User: The target is phosphoribulokinase, chloroplastic, from an unclassified member of Caudoviricetes, and the binder is a 75-residue minibinder.
Target sequence: MDKKKAIIISGFPGVGKSTTYTLLNKKLTILDLDCSSFDKADFPSNYIEYIKENMDKADIIFISSQQSVRNALVENKIHFTLYYPSKKRKKEFLKIYKDRGNSDKFIEFVNNNFERFINDINEETEYNKIILENENDFIMNDVNFETLLKLNFKIK
Starting binder sequence: MREFYRLLSLFDLGGDEQEFLFDVVEYDFRRLEKATDDPAIRLEIARKLVEAYSFYFDDRDEEAKEVLREIKSLI

In silico complex, binder last:
């Protein structure tokens, strides 16, 4: 059992995957798998296969949080951790999207669906979930993520 | 489902936008398809959903609404 496997982290948009990547990329091998670069006709199967092919080549793999990917990971018995916000952070997250340049149409679209996105995740029980309950909680300042890094890697 | 994801390929979106859009369009489709057992009508619902959201993101709200009314007439 000497082959290390990447830690797979799924992140709801806005939880800080990009910031975490930037902070750690010089110390760890991190893959950030953008679902939009995969052929939609074979998605999510092609995405899952790419994850499998890279598990022994990275320390951390960041993945999308969409339901079809979550379902496919569970079906393939691939362990992952999903970071997602509590519903009360809706206004904070809409502002994050606005500040990063998302269109008014995109923001309206998310505004209409935010609670359902979170409710669907809350009802799912077959993978690790870390809910970021409070304003300004993100992956990079989560105590569980810090513990994961300490247990698995030599981070100063 | 394969035909549904093929229709979704008409969107050229960034990762977060695709992530949310595919979730919502699939959610809407699963609700609407329950109104019929006819696979041809189900395919047409899927095509019109994609069309409606395409109009919506192009700021063509009235055209998006008209497509939604067309879906209602199928069911």
């Amino acid at each position: 059992m000497d082959k290390k496997k990447a830690i797979i982290i799924s992140g709801f948009p806005g939880v800080g995957k990009s910031t975490t990547y930037t902070l750690l990329n010089k110390k760890l091998t991190i893959l950030d798998l953008d679902c939009s670069s995969f052929d939609k006709a074979d998605f999510p199967s092609n995405y899952i296969e790419y994850i499998k092919e890279n598990m022994d080549k990275a320390d951390i793999i960041f993945i999308s949080s969409q339901q079809s990917v979550r379902n496919a990971l569970v079906e393939n018995k691939i362990h992952f951790t999903l970071y997602y916000p509590s519903k009360k952070r809706k206004k904070e997250f809409l502002k994050i999207y606005k500040d990063r340049g998302n269109s008014d149409k995109f923001i309206e679209f998310v505004n209409n669906n935010f609670e359902r996105f979170i409710n669907d995740i809350n009802e799912e029980t077959e993978y690790n979930k870390i809910i970021l309950e409070n304003e300004n909680d993100f992956i990079m300042n989560d105590v569980n993520f810090e513990t994961l890094l300490k247990l698995n890697f030599k981070i100063k | 489902m394969r035909e549904f994801y093929r229709l979704l390929s008409l969107f050229d979106l960034g990762g977060d936008e695709q992530e949310f859009l595919f979730d919502v369009v699939e959610y809407d489709f699963r609700r609407l398809e329950k109104a019929t057992d006819d696979p041809a009508i189900r395919l047409e619902i899927a095509r019109k959903l994609v069309e409606a959201y395409s109009f919506y993101f192009d700021d063509r709200d009235e055209e998006a609404k008209e497509v939604l009314r067309e879906i209602k007439s199928l069911i």
All structures and binding outcomes discussed here are computed, not measured in an experiment.
First mutant: Q18F with Y56D. Is it predicted to bind the target more tightly than the starting design?

Advisor: No, predicted binding is weaker. On helix 2, the binder's Gln18 touches target Cys35 and Ser36 and hydrogen-bonds to Lys40; Phe18 still covers all three but loses that bond. On helix 3, Tyr56 packs on target Lys105, Glu108 and Phe109 and hydrogen-bonds to Glu108 and the backbone of Lys105. Asp56 keeps only a salt bridge with Lys105. Its negative charge probably suits the neighbourhood of Glu108 poorly, though the pair can't be separated. The starting design remains the current lead.

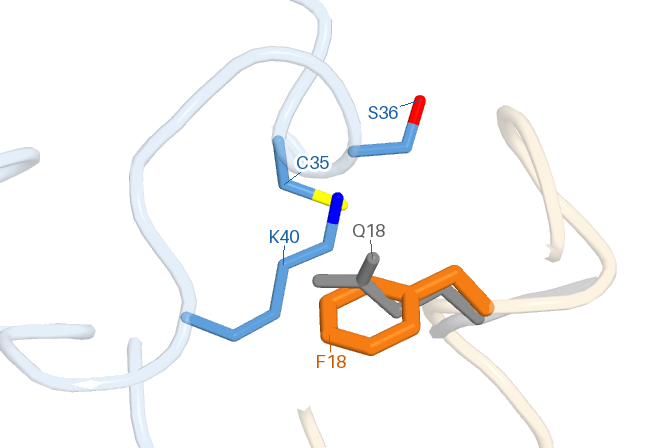
Q18F, with the old side chain gray, the new one orange and target residues Cys35, Ser36 and Lys40 blue. The close-ups each come from a single predicted structure, whose polar contacts are dashed; some don't hold up in repeat predictions, and the text doesn't count them.

User: Next, E19L and D23Q together. Do they compromise predicted binding?

Advisor: Yes, severely: the model no longer places this mutant with confidence. Both residues are on helix 2. Glu19 hydrogen-bonds to Ser65 and to the backbone of Ser65 and Gln66 in a target loop, while Asp23 forms a salt bridge with Arg116. Leu19 cannot make hydrogen bonds through its side chain, and Gln23 carries no charge, so lost polar contacts are a likely cause. The lead is unchanged.

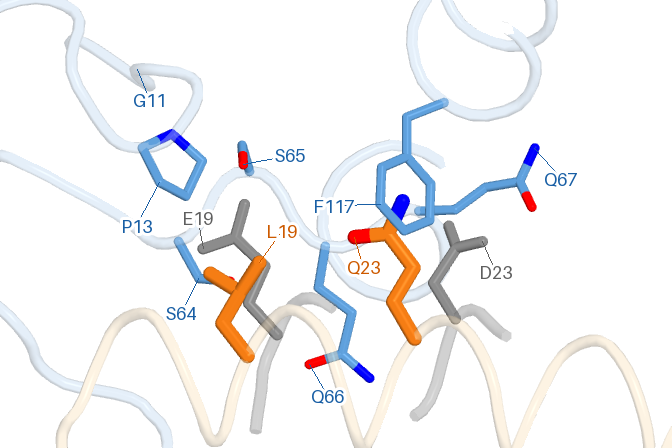
E19L and D23Q, shown with target residues Gly11, Pro13, Ser64, Ser65, Gln66, Gln67 and Phe117.

User: Would R6V plus F20Y be a step backward for the current lead?

Advisor: Yes, a large one by prediction, again without a reliable pose. Arg6, on helix 1, only grazes target Ala41. Phe20, on helix 2, sits among Phe12, Pro13, Tyr97, Phe106, Phe109, Val110 and Phe117. Tyr20 brings a polar hydroxyl into that largely greasy pocket, which may be the problem, but R6V came along too. Neither replacement is kept.

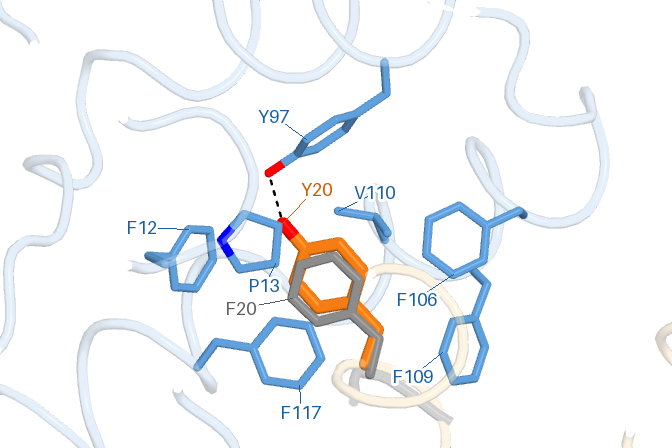
F20Y, shown with target residues Phe12, Pro13, Tyr97, Phe106, Phe109, Val110 and Phe117.

User: Does pairing F11Q with F57V impair predicted binding to the target?

Advisor: Yes, binding is predicted to be impaired. Residue 11, in a loop, has no steady target contact before or after. Phe57, on helix 3, packs on target Lys105 and Phe109; Val57 only brushes Lys105. The smaller side chain probably leaves Phe109 less well covered. The lead still stands.

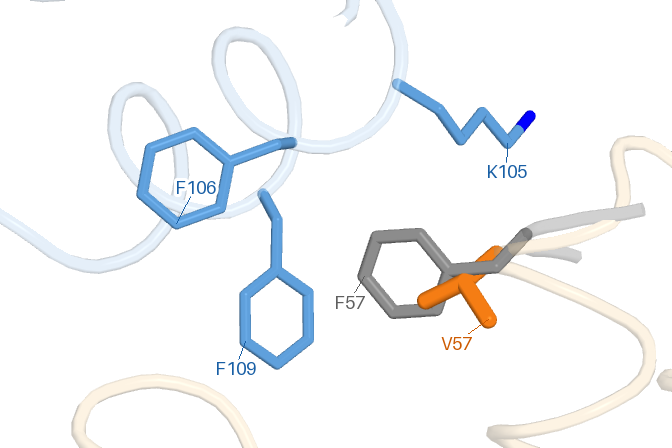
F57V, shown with target residues Lys105, Phe106 and Phe109.

User: Describe the change in predicted affinity resulting from E17I and E19R.

Advisor: Predicted affinity falls sharply, and no dependable pose emerges. Glu17 packs on target Phe106 from helix 2, and Glu19 is the residue bonded to the Ser65 loop. Ile17 removes one negative charge and Arg19 reverses another; that charge change may disrupt the site, but the two effects are entangled. The lead is as before.

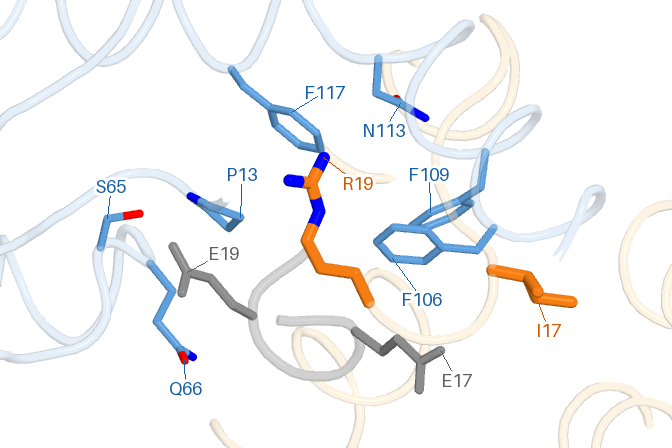
E19R and E17I, laid onto the earlier design's pose, with target residues Pro13, Ser65, Gln66, Phe106, Phe109, Asn113 and Phe117.

User: Take Y5R with L21V. Is this mutant predicted to bind more tightly than the current lead?

Advisor: Yes, it is predicted to bind more tightly. On helix 1, Tyr5 merely grazes target Lys40, Phe43 and Ser68, whereas Arg5 packs on Phe43 and hydrogen-bonds to its backbone. On helix 2, Val21 keeps Leu21's packing on Phe109. The new polar contact at position 5 is a plausible source of the gain. Both replacements carry forward.

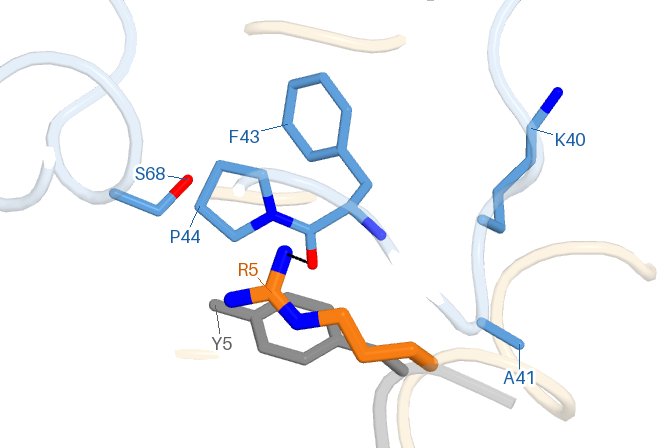
Y5R, shown with target residues Lys40, Ala41, Phe43, Pro44 and Ser68.

User: On that new lead, does E19D with D23W compromise predicted binding?

Advisor: Yes, badly. Asp19 bonds to target Ser64 but loses Glu19's contacts with Pro13 and Ser65, perhaps because its side chain is shorter. Trp23 gives up the salt bridge with Arg116, yet packs on Phe12, Gln67, Arg70, Phe117 and Ile121 and hydrogen-bonds to Asp120. Those added contacts evidently don't rescue the mutant, and neither replacement is adopted.

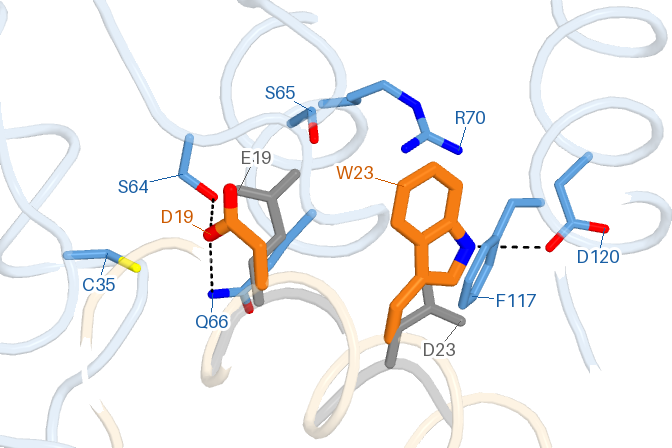
E19D and D23W, shown with target residues Cys35, Ser64, Ser65, Gln66, Arg70, Phe117 and Asp120.

User: Would the same pair plus Y56F be a step backward from the current lead?

Advisor: Yes, predicted binding is again far worse. Trp23 makes the same contacts. Asp19 now hydrogen-bonds to target Ser64, Ser65 and Gln66, but its packing shrinks to Ser64. Phe56 retains Tyr56's packing on Lys105, Glu108 and Phe109 without its hydrogen bonds. With so many contacts present, the size of the loss isn't really explained. The lead holds.

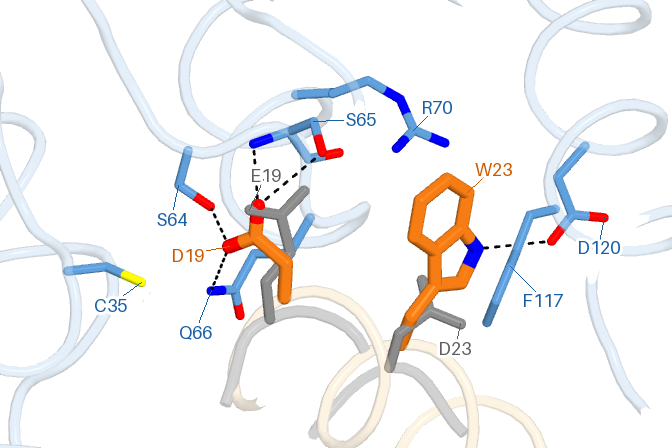
E19D and D23W in the mutant that also carries Y56F, shown with target residues Cys35, Ser64, Ser65, Gln66, Arg70, Phe117 and Asp120.

User: Does the trio F20L, Y27Q and D59G impair predicted binding?

Advisor: No, it improves predicted binding. Leu20 stays on target Phe12, Pro13, Phe106 and Phe117 while leaving Tyr97 and Val110. Further along helix 2, Tyr27 only packs on Arg116; Gln27 hydrogen-bonds to Gln67, Arg116 and Asp120, a polar match that may help. In a loop, Gly59 gives up Asp59's salt bridge with Lys105. No single replacement can claim the gain, and all three join the lead.

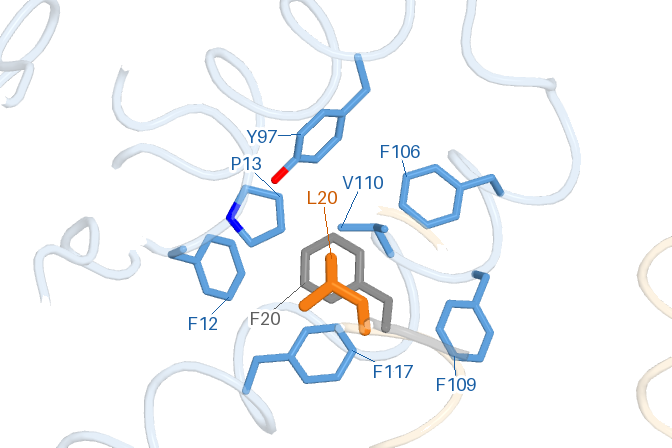
F20L, shown with target residues Phe12, Pro13, Tyr97, Phe106, Phe109, Val110 and Phe117.

User: Describe the change in predicted affinity resulting from E19S and V24S.

Advisor: Predicted affinity holds about steady. In this lead Glu19 also has a salt bridge with target Lys17; Ser19 loses it and keeps only a hydrogen bond to Ser64 and packing on Gln66. Val24, on helix 2, packs on Phe109, Asn113, Arg116 and Phe117. Ser24 keeps Phe109 and hydrogen-bonds to Arg116. The contacts suggest a loss, so they don't account for the tie. The lead is retained.

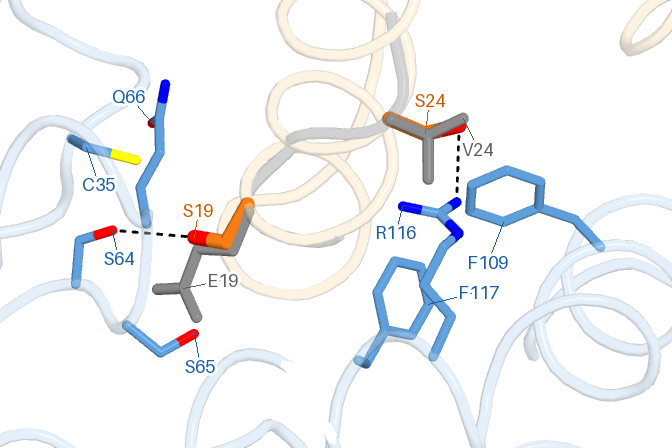
E19S and V24S, shown with target residues Cys35, Ser64, Ser65, Gln66, Phe109, Arg116 and Phe117.

User: Is the R6Q, E17R and F57W mutant predicted to bind more tightly than the current lead?

Advisor: No, predicted binding is much weaker, with no trustworthy pose. Arg6 packs on target Ala41, Glu17 hydrogen-bonds to Asn102 and packs on Phe106, and Phe57 packs on Lys105 and Phe109. Arg17 reverses a charge in a region that already holds target Arg100 and Lys105, a possible cause among three replacements. None is kept.

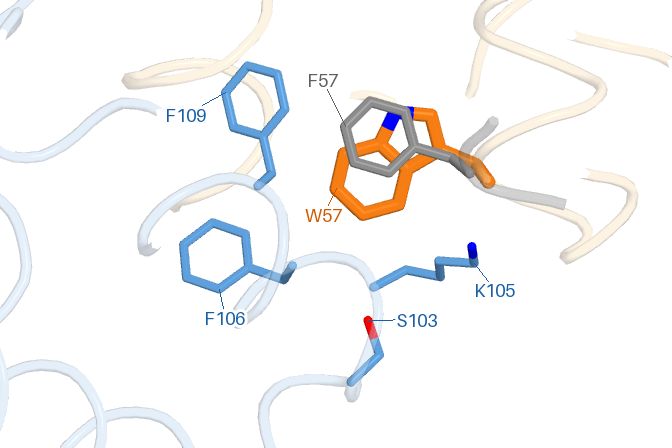
F57W, shown with target residues Ser103, Lys105, Phe106 and Phe109.

User: Does D23W with Y56F, leaving Glu19 in place, compromise predicted binding?

Advisor: No, it's a predicted improvement. Asp23 in this lead packs on target Gln66 and Gln67 and bonds to the backbone of Gln67. Trp23 reaches Phe12, Gln67, Arg70, Phe117, Asp120 and Ile121, with a hydrogen bond to Asp120. Phe56 loses Tyr56's bond to Glu108 but packs on Lys105, Glu108 and Phe109. The broad aromatic surface of Trp23 probably helps, though Y56F isn't isolated. Both enter the lead.

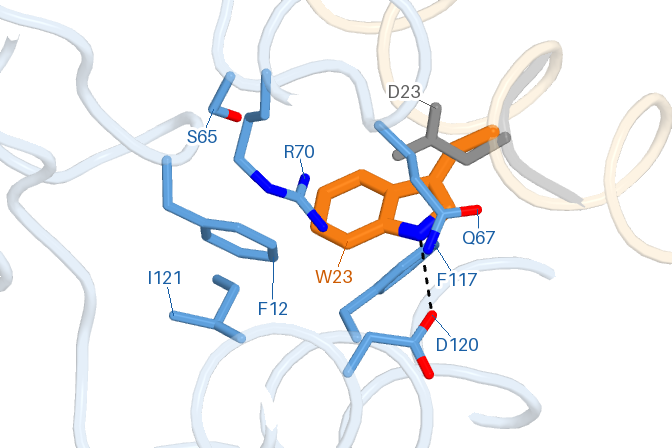
D23W, shown with target residues Phe12, Ser65, Gln67, Arg70, Phe117, Asp120 and Ile121.

User: Would Q18E plus W23F be a step backward?

Advisor: Yes, predicted binding worsens greatly. Glu18 stays on target Ser36 and gains a salt bridge with Lys40. Phe23 keeps Gln67, Phe117 and Asp120 but loses Phe12, Arg70, Ile121 and the hydrogen bond to Asp120. The smaller ring, with no polar group, likely costs more than the new salt bridge returns. The lead stays put.

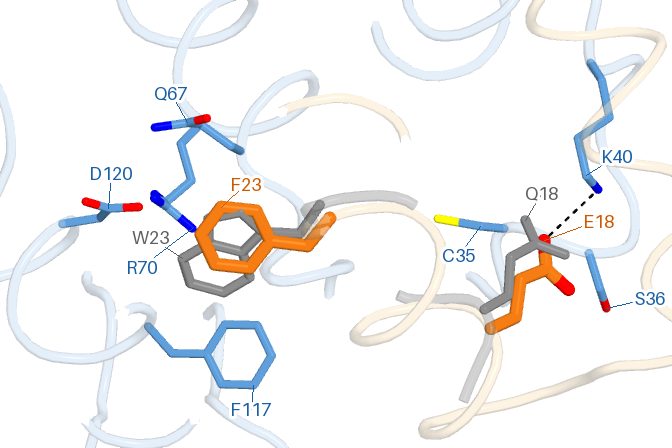
W23F and Q18E, shown with target residues Cys35, Ser36, Lys40, Gln67, Arg70, Phe117 and Asp120.

User: Does R5Q with F11E impair predicted binding?

Advisor: Yes, it is predicted to be impaired. Arg5's hydrogen bond to the backbone of target Phe43 disappears, and Gln5 only skims Lys40. Residue 11 grazes Lys40 either way. The lost bond at position 5 is the likelier reason, and the lead is untouched.

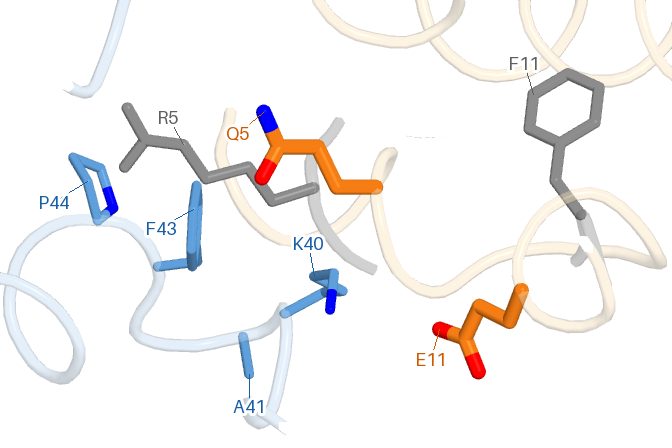
R5Q and F11E, shown with target residues Lys40, Ala41, Phe43 and Pro44.

User: Describe the change in predicted affinity resulting from R2H, D16F and E19H.

Advisor: Predicted affinity falls. On helix 1, Arg2 has a salt bridge with target Asp42; His2 instead packs on Ala41 and bonds to its backbone. At the start of helix 2, Phe16 loses Asp16's salt bridge with Arg100 but packs on Pro13, Tyr97, Arg100 and Asn102. His19 keeps the Ser65 hydrogen bonds and loses Gln66. Two missing salt bridges may outweigh the added packing. The lead persists.

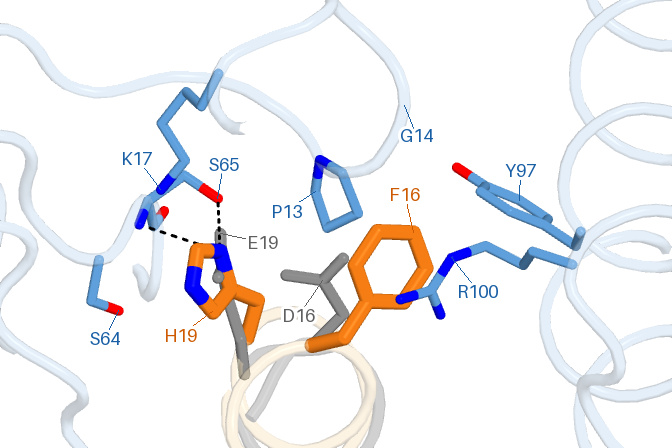
E19H and D16F, shown with target residues Pro13, Gly14, Lys17, Ser64, Ser65, Tyr97 and Arg100.

User: Is the R2W and L20Y mutant predicted to bind more tightly than the current lead?

Advisor: No, much more weakly. Trp2 finds no steady target contact in place of Arg2's salt bridge with Asp42. Tyr20 packs on Pro13, Phe109 and Phe117 but drops Phe12 and Phe106. Loss of the charge pair and a poorer fit in the greasy pocket could both contribute. The lead is unaltered.

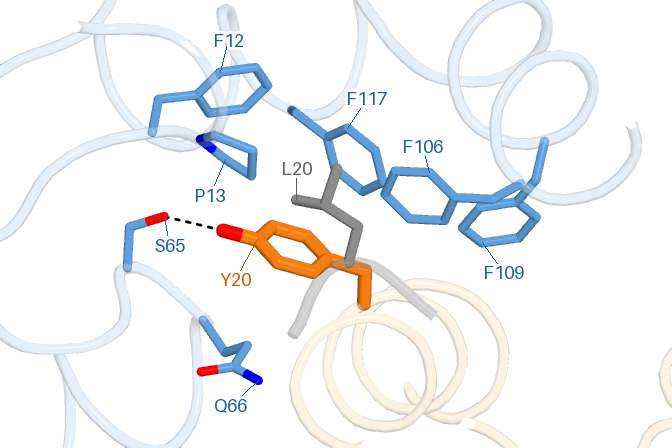
L20Y, shown with target residues Phe12, Pro13, Ser65, Gln66, Phe106, Phe109 and Phe117.

User: Do D16I, E19W and R31Y compromise predicted binding?

Advisor: Yes, drastically, and the model gives no firm pose. Asp16 and Glu19 lose their charged side chains, and with them the salt bridge to target Arg100 and the bonds to the Ser65 loop. Arg31, at the far end of helix 2, sits near the like-charged Arg116, so Tyr31 removes a repulsion. Swapping two acids for greasy side chains is the probable trouble, and the lead remains.

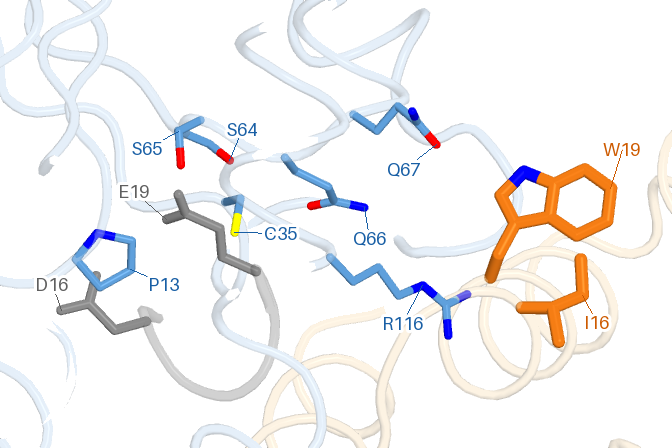
E19W and D16I, laid onto the earlier design's pose, with target residues Pro13, Cys35, Ser64, Ser65, Gln66, Gln67 and Arg116.

User: Would S9Q with D16G be a step backward?

Advisor: No, more like standing still, by prediction. On helix 1, Ser9 barely meets target Lys40, while Gln9 packs on it and hydrogen-bonds to Asp39. Gly16 loses the salt bridge with Arg100 and only brushes Pro13 and Phe106. The gain and loss may offset each other. Neither replacement is adopted.

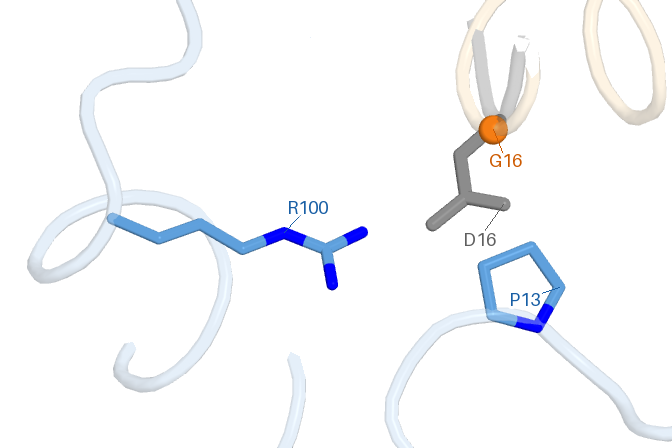
D16G, shown with target residues Pro13 and Arg100.

User: Which design finishes as the best, and what does this target want from a binder?

Advisor: The best is the lead carrying Y5R, L21V, F20L, Y27Q, D59G, D23W and Y56F, predicted to bind far better than the starting design.
Final binder sequence: MREFRRLLSLFDLGGDEQELVFWVVEQDFRRLEKATDDPAIRLEIARKLVEAYSFFFDGRDEEAKEVLREIKSLI

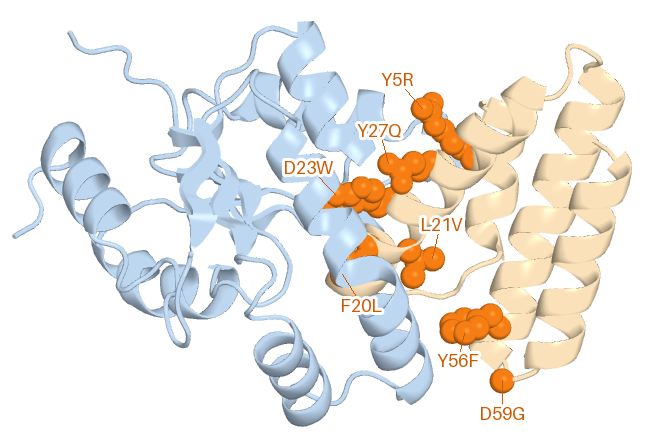
The whole final complex, with the target pale blue, the binder pale orange and the side chains that differ from the start as orange spheres.

The predictions favor a helix 2 that is greasy in the middle and polar around it. Position 20 wants a hydrophobic side chain against target Phe12, Pro13, Phe106 and Phe117: Leu came in with a gain, while Tyr appeared in two large losses. Position 23 favors Trp, but only alongside Glu19; with Asp19, in an earlier lead, it fared far worse. Glu is the safest choice at 19, beside the Ser65 loop. Leu, Arg, Trp, Asp and His all appeared in losing mutants, although Ser, paired with V24S, roughly tied.

Gln27 suits the polar group of Gln67, Arg116 and Asp120. Elsewhere, Arg2 pairs with Asp42, Arg5 reaches the backbone of Phe43, and Phe56 and Phe57 cover Lys105 and Phe109. At 57, both the smaller Val and the larger Trp came with losses.

The things to avoid are a greasy or positive side chain at 17 or 19, an acid at 56, and bulky greasy residues at 16, where Gly was tolerated alongside S9Q. Most replacements were tested in combination, so these are leanings rather than rules.